The target is a VapB-type antitoxin from Vulcanisaeta, or possibly one domain of it. The site is a mostly helical surface that mixes charged and nonpolar side chains, bordered by loops.

Target sequence: MSIDIPEEIRRIVEEITINKLSDIKGKTETLSFVDSVIEELRKRGINLNDDLEAMVRPYIVDILWTLRKRGTVSMDDDLLHFSVTKQGS

The starting binder is an antibody Fv: VH: QVQLQQSGPRLVRPSQTLSLTCAISGDSITKIYDLWSWIRQSPSRGLEWLGRTYNQIIWLNDYAVSVKSRITVNPDTSRNQFTLQLNSVTPEDTALYYCAREVTKSLLSGLIYVDYWGQGTLVTVSS VL: QSALTQPASVSGSPGQSITISCTGTSSNIGFSDSVNWYQQHPDKAPKVLLYEVTKRASGVSSRFSGSKSGNTASLTISGLQAEDQADYHCSSVTDNYRTVFGGGTKLTVL

Predicted complex (target, then binder):
């Protein structure tokens, strides 16, 4: 895990990831989802140089894996696809 | 500043369900880094974390193994409150019950601590 | 049957230093730096003193310090004062994302 993602960026990445996951409606390709988070960061004016992006992309995958452990995400062990657990009400 | 206000009955008979409510002011129950917990205290057991509810897209729960079969912690987002239900109580459940806010810095880290406590509700389980 | 082991009581005289231990396992204290300390005066709710092993909560005196080694965490109170007389609780978070507490330590200031 990278130790050099600034804390403020880390929190923004987490918040964008959560927000985008709430709109997921079916089986989703993991790398396409990661790309969409990166695009949203850029839309918000976050300047991701190559080094920072190289740390943020695996961080997004780590978020998905952590949420899988907690039950929010259903994901194959190969990490290629995932879906979001639906909650009643 | 965050305040946690507890309410609920103080006497519960054995085999019944203990129910407590915690009202939150100064914070929203839905924030992703805030975890809403129940902790109890007795002379024989000290502080005992019972469980939590928190919002990470869906509402999630973590429960202590010792009470997992009997406990439910539910959010009420419309009232900015959360509840404890503990089923099938016995006199060993007699304790001072606290609601609490646990906080974390990150979705990934297990770096969690309690930064606000309710005032406590002494619940006696007795015939 | 607390998940974390603390001494039941500790005493010291004003001006001295005392240390309270908190021993767990590789699944809690040894697992991460989520090791926290709470002070509780009689008839009051606990309040956080230290979190993340060494970090002091807002308004907490630098007389309170924390450390850990392996599966054991320590709270040290230097320059002991009468108002430090209280119960002290350690906590940690397990590898299963659950909070656990120690049994508590009663500090008596002589």
């Amino acid at each position: 895990m990278s130790i050099d993602i600034p804390e403020e960026i880390r929190r923004i990445v987490e918040e964008i990831t959560i927000n985008k996951l709430s709109d997921i409606k079916g089986k989703t390709e993991t790398l396409s989802f990661v790309d969409s988070v990166i695009e949203e960061l850029r839309k918000r004016g976050i300047n991701l140089n190559d080094d920072l992006e190289a740390m943020v992309r695996p961080y997004i995958v780590d978020i998905l894996w952590t949420l899988r452990k907690r039950g929010t995400v259903s994901m194959d062990d190969d990490l290629l696809h995932f879906s979001v657990t639906k909650q009643g009400s | 500043q965050v305040q946690l206000q507890q309410s609920g009955p103080r006497l519960v008979r054995p085999s019944q369900t203990l129910s407590l409510t915690c009202a939150i002011s100064g914070d929203s129950i839905t924030k992703i880094y805030d975890l809403w917990s129940w902790i109890r205290q007795s002379p024989s057991r000290g502080l005992e974390w019972l469980g939590r509810t928190y919002n990470q897209i869906i509402w999630l729960n973590d429960y202590a193994v010792s009470v997992k079969s009997r406990i439910t912690v539910n959010p009420d987002t419309s009232r900015n409150q959360f509840t404890l239900q503990l089923n099938s109580v016995t006199p060993e459940d007699t304790a001072l019950y606290y609601c609490a806010r646990e906080v974390t810095k990150s979705l990934l880290s297990g770096l969690i601590y309690v930064d606000y406590w309710g005032q406590g509700t002494l619940v006696t389980v007795s015939s | 049957q607390s998940a974390l082991t603390q001494p039941a009581s500790v005493s010291g005289s004003p001006g001295q230093s005392i240390t309270i231990s908190c021993t767990g396992t590789s699944s809690n204290i040894g697992f991460s730096d989520s090791v926290n300390w709470y002070q509780q005066h009689p008839d009051k709710a606990p309040k956080v003193l230290l979190y993340e092993v060494t970090k002091r909560a807002s308004g907490v005196s630098s007389r309170f310090s924390g450390s850990k080694s392996g599966n054991t965490a320590s709270l040290t109170i230097s320059g002991l004062q009468a108002e430090d007389q209280a119960d002290y609780h350690c906590s940690s978070v397990t590898d299963n994302y659950r909070t656990v507490f120690g049994g508590g330590t009663k500090l008596t200031v002589l």

Nothing here is measured; all structures and outcomes are computed. Binder residues are labelled HC (heavy chain) or LC (light chain), and numbering is sequential along each chain.

At the start, CDR-H1 lies against target Arg11, Glu14 and Ile18, while CDR-H2 reaches from Ile18 across Arg70 to Gln87. CDR-H3 spans the target helices bearing Glu14 and Tyr59, and LC Tyr97 meets target Arg70.

The HC L108V mutant looks like an improvement in predicted binding. In CDR-H3, the leucine rests against target Tyr59, Asp62, Ile63 and Thr66, and valine keeps all but Thr66. No contact is gained to explain the result, though a compact nonpolar side chain may sit more comfortably on this helix. The edit is carried forward.

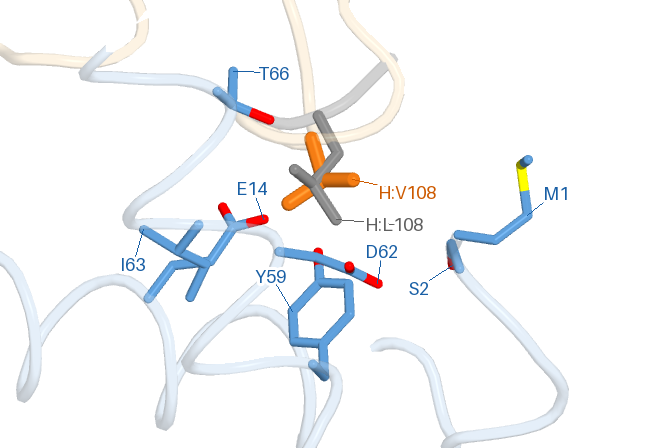
HC L108V near target Tyr59, Asp62, Ile63 and Thr66, with the old side chain gray, the new one orange and target residues blue. In every panel, a dashed line is a polar contact in that particular model; the text follows the consensus of the predictions, so the two can differ.

Next to the best design so far, the HC W59Y mutant is predicted to bind far worse. The CDR-H2 tryptophan lies against target Gln87, with a backbone hydrogen bond between them, whereas tyrosine only grazes it. The pose shifts: HC Gln56 loses its hydrogen bonds to target Arg70 and Thr72. HC Tyr54 gains one to that arginine, but HC Arg52 also comes close, probably adding repulsion.

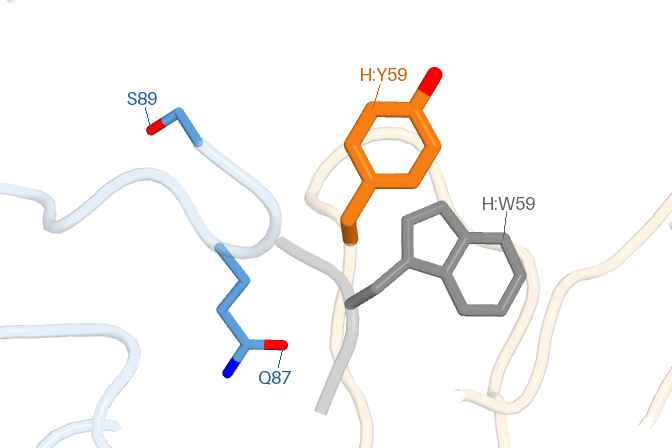
HC W59Y beside target Gln87 and Ser89.

When HC V108P is introduced into the best design so far, predicted binding declines sharply. Valine covers target Tyr59, Asp62 and Ile63, but with proline the complex cannot be placed reliably. Proline restricts the backbone and lacks an amide hydrogen, so it may distort CDR-H3.

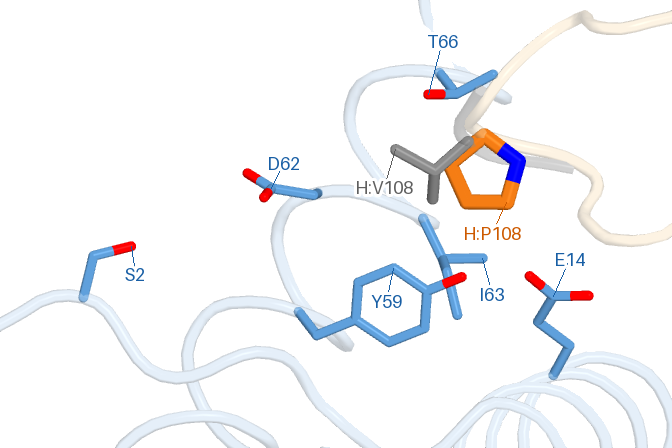
HC V108P with target Tyr59, Asp62 and Ile63.

The HC L107A mutant is expected to bind the target far worse. This CDR-H3 leucine nestles against target Glu14 and Ile18 and makes backbone hydrogen bonds to Glu14 and Arg70. Alanine yields no trustworthy pose, suggesting that the larger side chain helps seat that backbone.

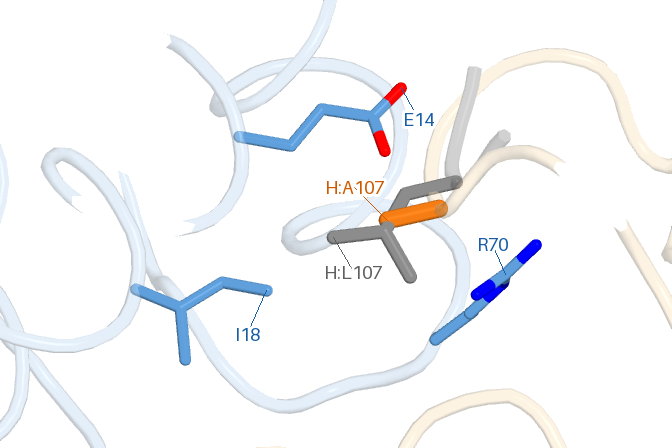
HC L107A with target Glu14, Ile18 and Arg70.

With HC I58A + HC L60V, the modelled interaction stays about as strong. HC Ala58 trades the isoleucine's contacts with target Thr72, Thr85 and Gln87 for Lys86, and HC Val60 hardly reaches target Arg70, where leucine rested. These CDR-H2 positions appear to tolerate trimming, but neither edit is kept.

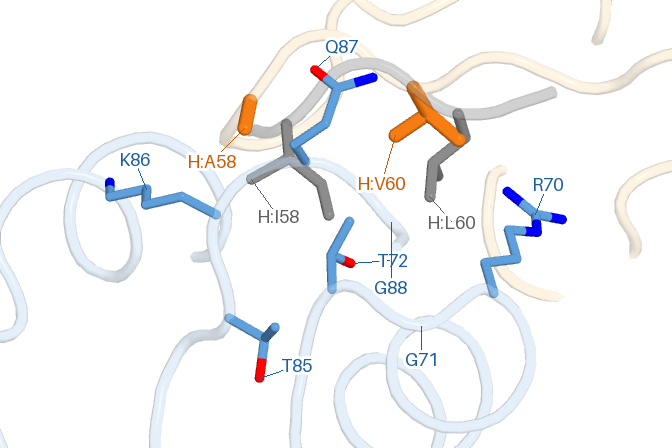
HC I58A + HC L60V near target Arg70, Thr72, Thr85, Lys86 and Gln87.

Here HC Y33P + HC L107Y lowers predicted binding steeply. Proline removes the CDR-H1 ring that leans on target Arg11 and the hydroxyl that can bond to Glu14, while tyrosine replaces the leucine at target Ile18. No dependable pose emerges, and the two effects cannot be separated.

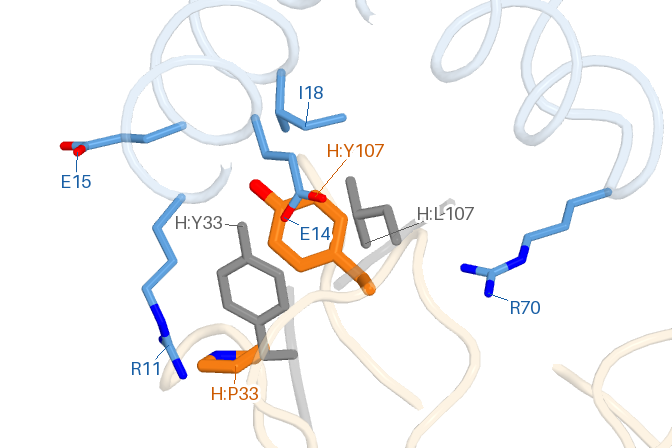
HC Y33P + HC L107Y with target Arg11, Glu14, Ile18 and Arg70.

Honestly, the HC L107S mutant looks like a large step backward in predicted binding. Its placement is uncertain, so there are no new contacts to read. Small, polar serine probably cannot replace leucine's packing against target Glu14 and Ile18.

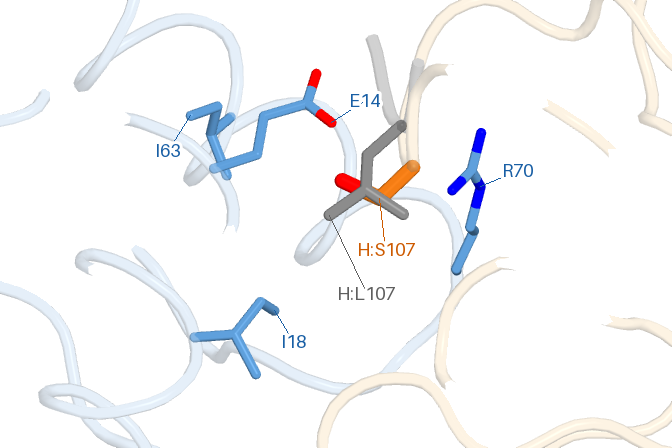
HC L107S laid onto the earlier design's pose, near target Glu14, Ile18, Ile63 and Arg70.

Next to the best design so far, the HC Y33W + HC G110S mutant is predicted to bind about equally well. Tryptophan, also an aromatic hydrogen-bond donor, preserves the contact with target Arg11 and the bond to Glu14. HC Gly110 only brushes target Arg70, and serine finds no lasting partner. HC Ser106 exchanges its hydrogen bonds to target Glu14 and Tyr59 for contact with Arg10. Both edits are set aside.

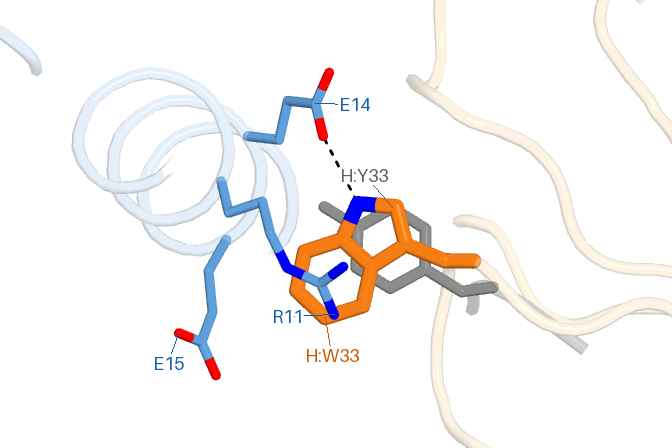
HC Y33W beside target Arg11, Glu14 and Glu15.

When HC I57V is introduced, computed binding to the target improves. This CDR-H2 side chain sits on target Ile18, Leu21 and Thr72 both before and after, so the contacts do not explain the gain. Valine may fit that largely nonpolar patch with less crowding. The edit joins HC L108V in the best design so far.

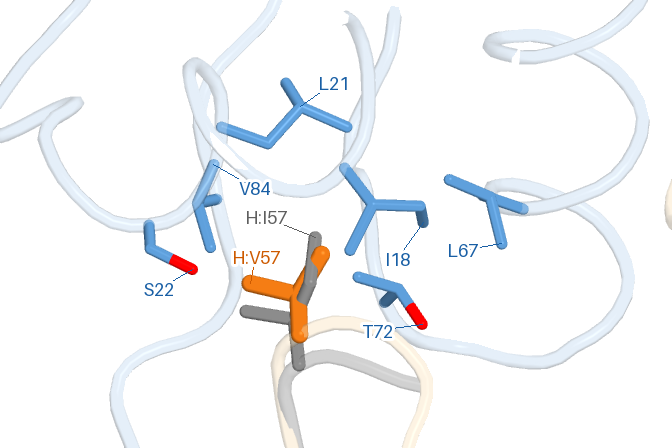
HC I57V among target Ile18, Leu21 and Thr72.

The HC I32H + HC Y54N mutant is predicted to bind the target much worse. In CDR-H1, histidine gives up the isoleucine's contacts with target Glu15 and Ile18, while HC position 54 stays at the fringe of target Arg70. HC Asp62 gains a salt bridge to that arginine, but HC Gln56 loses its hydrogen bonds to target Arg70 and Thr72. The losses seem to outweigh the bridge, and either edit could be responsible.

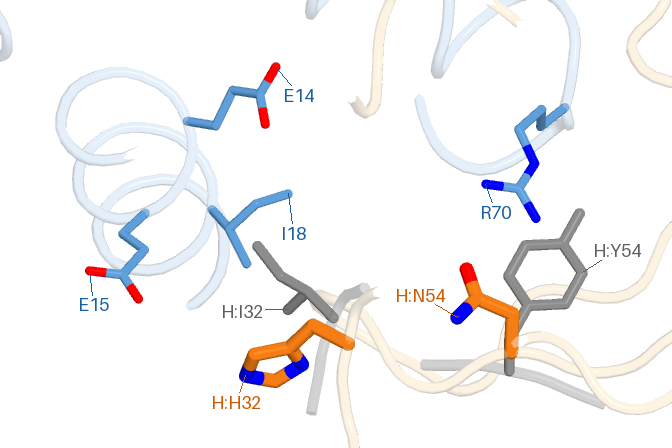
HC I32H + HC Y54N with target Glu15, Ile18 and Arg70.

With HC Y113R, the predicted strength of the interaction is essentially undisturbed. Neither side chain at this CDR-H3 position holds a contact with the target, which likely explains the tolerance, although HC Val108 slips off target Asp62. The edit is not kept.

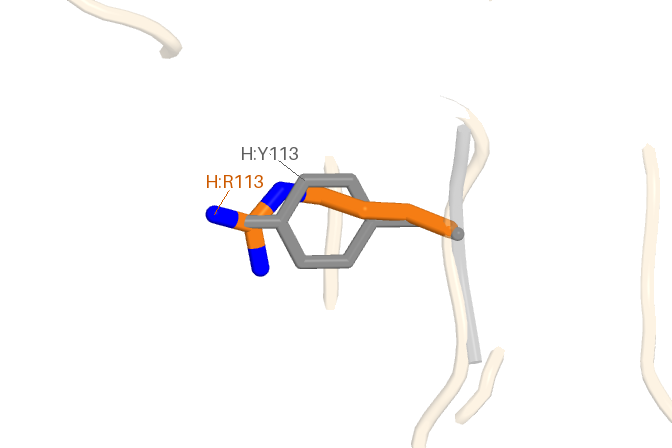
HC Y113R, with no target residue close enough to draw.

Here HC T104L + LC Y97E raises predicted binding. In CDR-L3, tyrosine lies against target Arg70 and hydrogen-bonds to it, whereas glutamate answers its positive charge with a salt bridge. HC position 104 remains marginal, skimming target Arg70 instead of Arg11. HC Tyr54 also settles against target Arg70, and HC Ser106 loses its bond to target Glu14. The charge pairing is a plausible cause, though neither edit is tested alone. Both are carried forward.

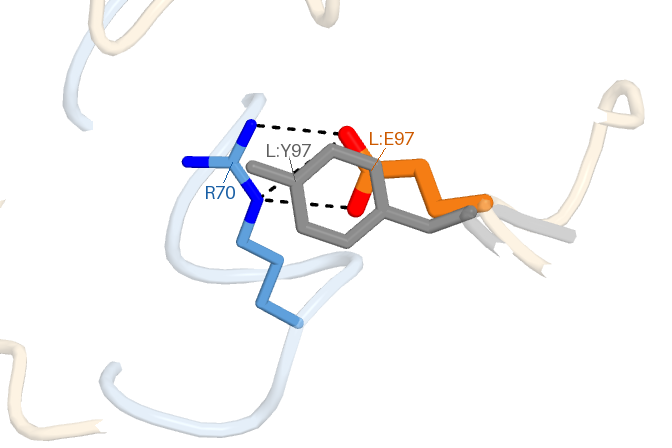
LC Y97E beside target Arg70.

The HC W59N + HC L107N mutant looks like a major setback for predicted binding. Small polar amides replace the tryptophan by target Gln87 and the leucine on target Glu14 and Ile18, and no convincing arrangement results. Lost nonpolar bulk at either position could be the reason.

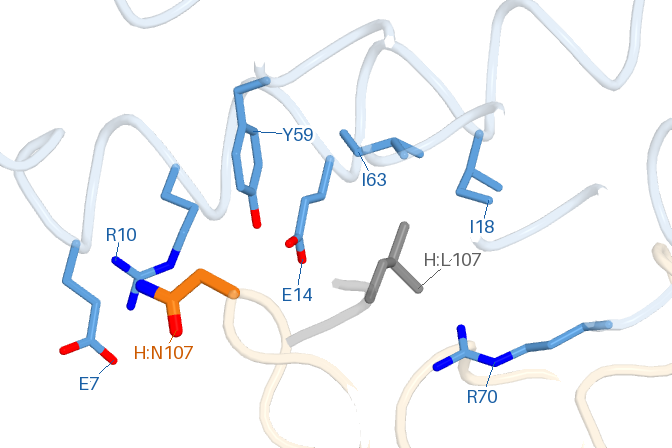
HC L107N laid onto the earlier design's pose, near target Glu14, Ile18 and Arg70.

Next to the best design so far, the HC V57Y + HC W59L mutant is expected to bind far worse. HC Tyr57 keeps target Ile18 but leaves Leu21 and Thr72 for Ser22. HC Leu59 touches target Gly71, Thr72 and Gln87 without the earlier backbone hydrogen bond. The binder shifts, pulling HC Ile32 off target Ile18 and HC Tyr54 off target Arg70. The new ring may be too large for its patch, but losing the tryptophan could matter as much.

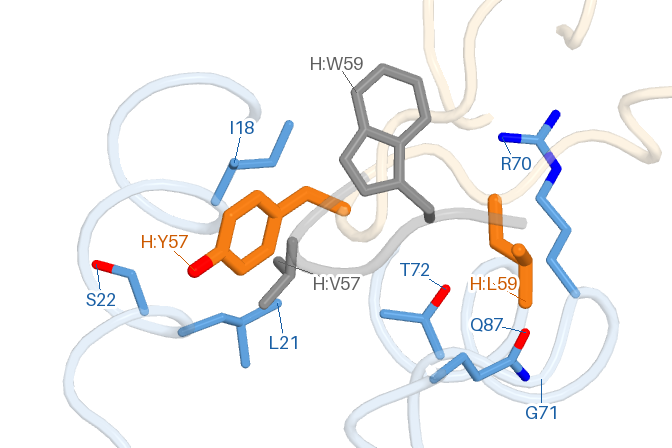
HC V57Y + HC W59L with target Ile18, Leu21, Ser22, Thr72 and Gln87.

When HC V108W is introduced, modelled binding declines. Tryptophan still meets target Tyr59 and Asp62 but loses Ile63. Its broad ring probably cannot settle as closely, consistent with valine also outranking leucine here.

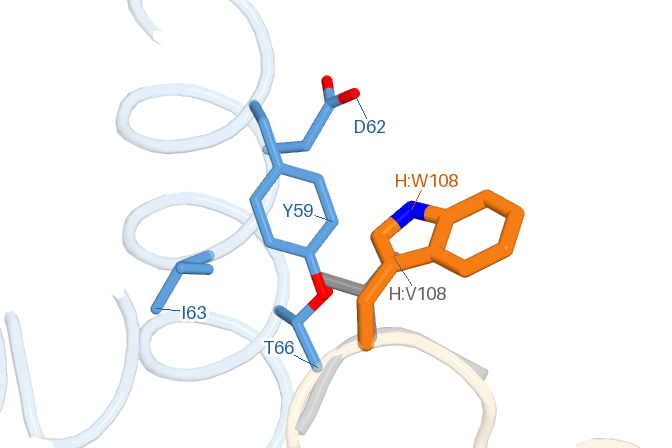
HC V108W near target Tyr59, Asp62, Ile63 and Thr66.

The HC S106Y + HC L107Y mutant is predicted to bind the target far worse. HC Tyr106 spreads over target Glu7, Arg10 and Arg11, where serine made only glancing contact with the target. HC Tyr107 retains the leucine's interactions and adds target Leu67. However, HC Tyr54 parts from target Arg70, and HC Leu60 from target Gly71. Extra bulk in CDR-H3 may unsettle CDR-H2, though the contacts do not fully explain so large a drop.

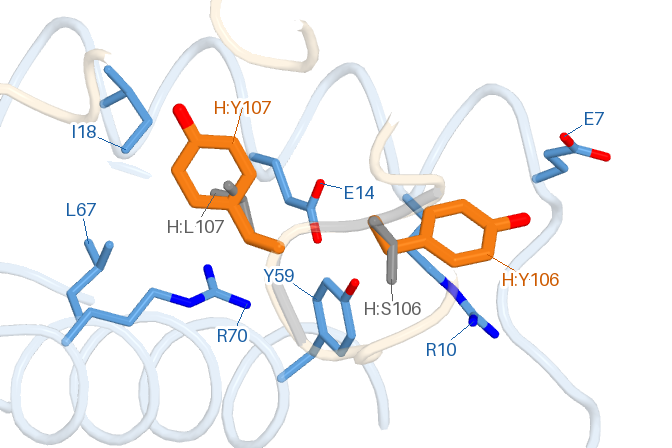
HC S106Y + HC L107Y with target Glu7, Arg10, Glu14, Ile18, Leu67 and Arg70.

The best design overall carries HC I57V + HC T104L + HC L108V + LC Y97E. It ranks far above the start in predicted binding, and its interface is modelled with confidence.

Final sequence: VH: QVQLQQSGPRLVRPSQTLSLTCAISGDSITKIYDLWSWIRQSPSRGLEWLGRTYNQVIWLNDYAVSVKSRITVNPDTSRNQFTLQLNSVTPEDTALYYCAREVLKSLVSGLIYVDYWGQGTLVTVSS VL: QSALTQPASVSGSPGQSITISCTGTSSNIGFSDSVNWYQQHPDKAPKVLLYEVTKRASGVSSRFSGSKSGNTASLTISGLQAEDQADYHCSSVTDNERTVFGGGTKLTVL

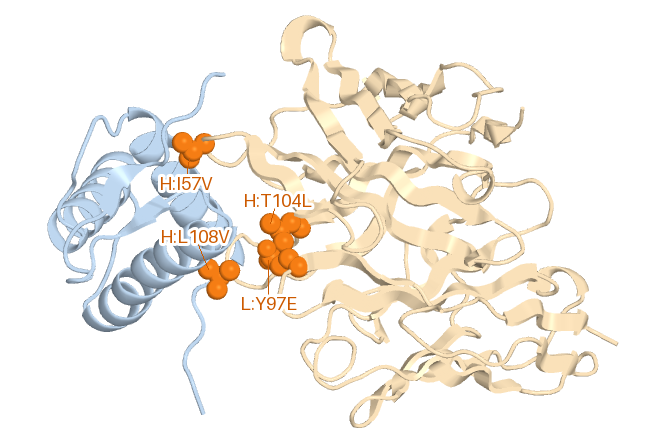
The whole final complex, with the target pale blue, the binder pale orange and side chains that differ from the start as orange spheres.

Against this target, the predictions favor nonpolar side chains of closely matched size: HC Leu107 on target Glu14 and Ile18, HC Val108 on target Tyr59, Asp62 and Ile63, and HC Val57 on target Ile18, Leu21 and Thr72. Around target Arg70, they favor an acidic LC Glu97, assessed only together with HC Leu104, alongside a hydrogen bond from HC Gln56 and packing from HC Tyr54. They also support keeping HC Trp59 by target Gln87, HC Ile32 on target Ile18, and an aromatic hydrogen-bond donor at HC position 33 for target Arg11 and Glu14.

HC positions 58, 60, 110 and 113 appear tolerant of the edits tried. The predictions argue against proline or tryptophan at HC position 108 and, from paired edits only, against tyrosine at HC positions 57 and 106. Most consistently, they disfavor replacing HC Leu107 or HC Trp59, since every mutant that changes either ranks far lower.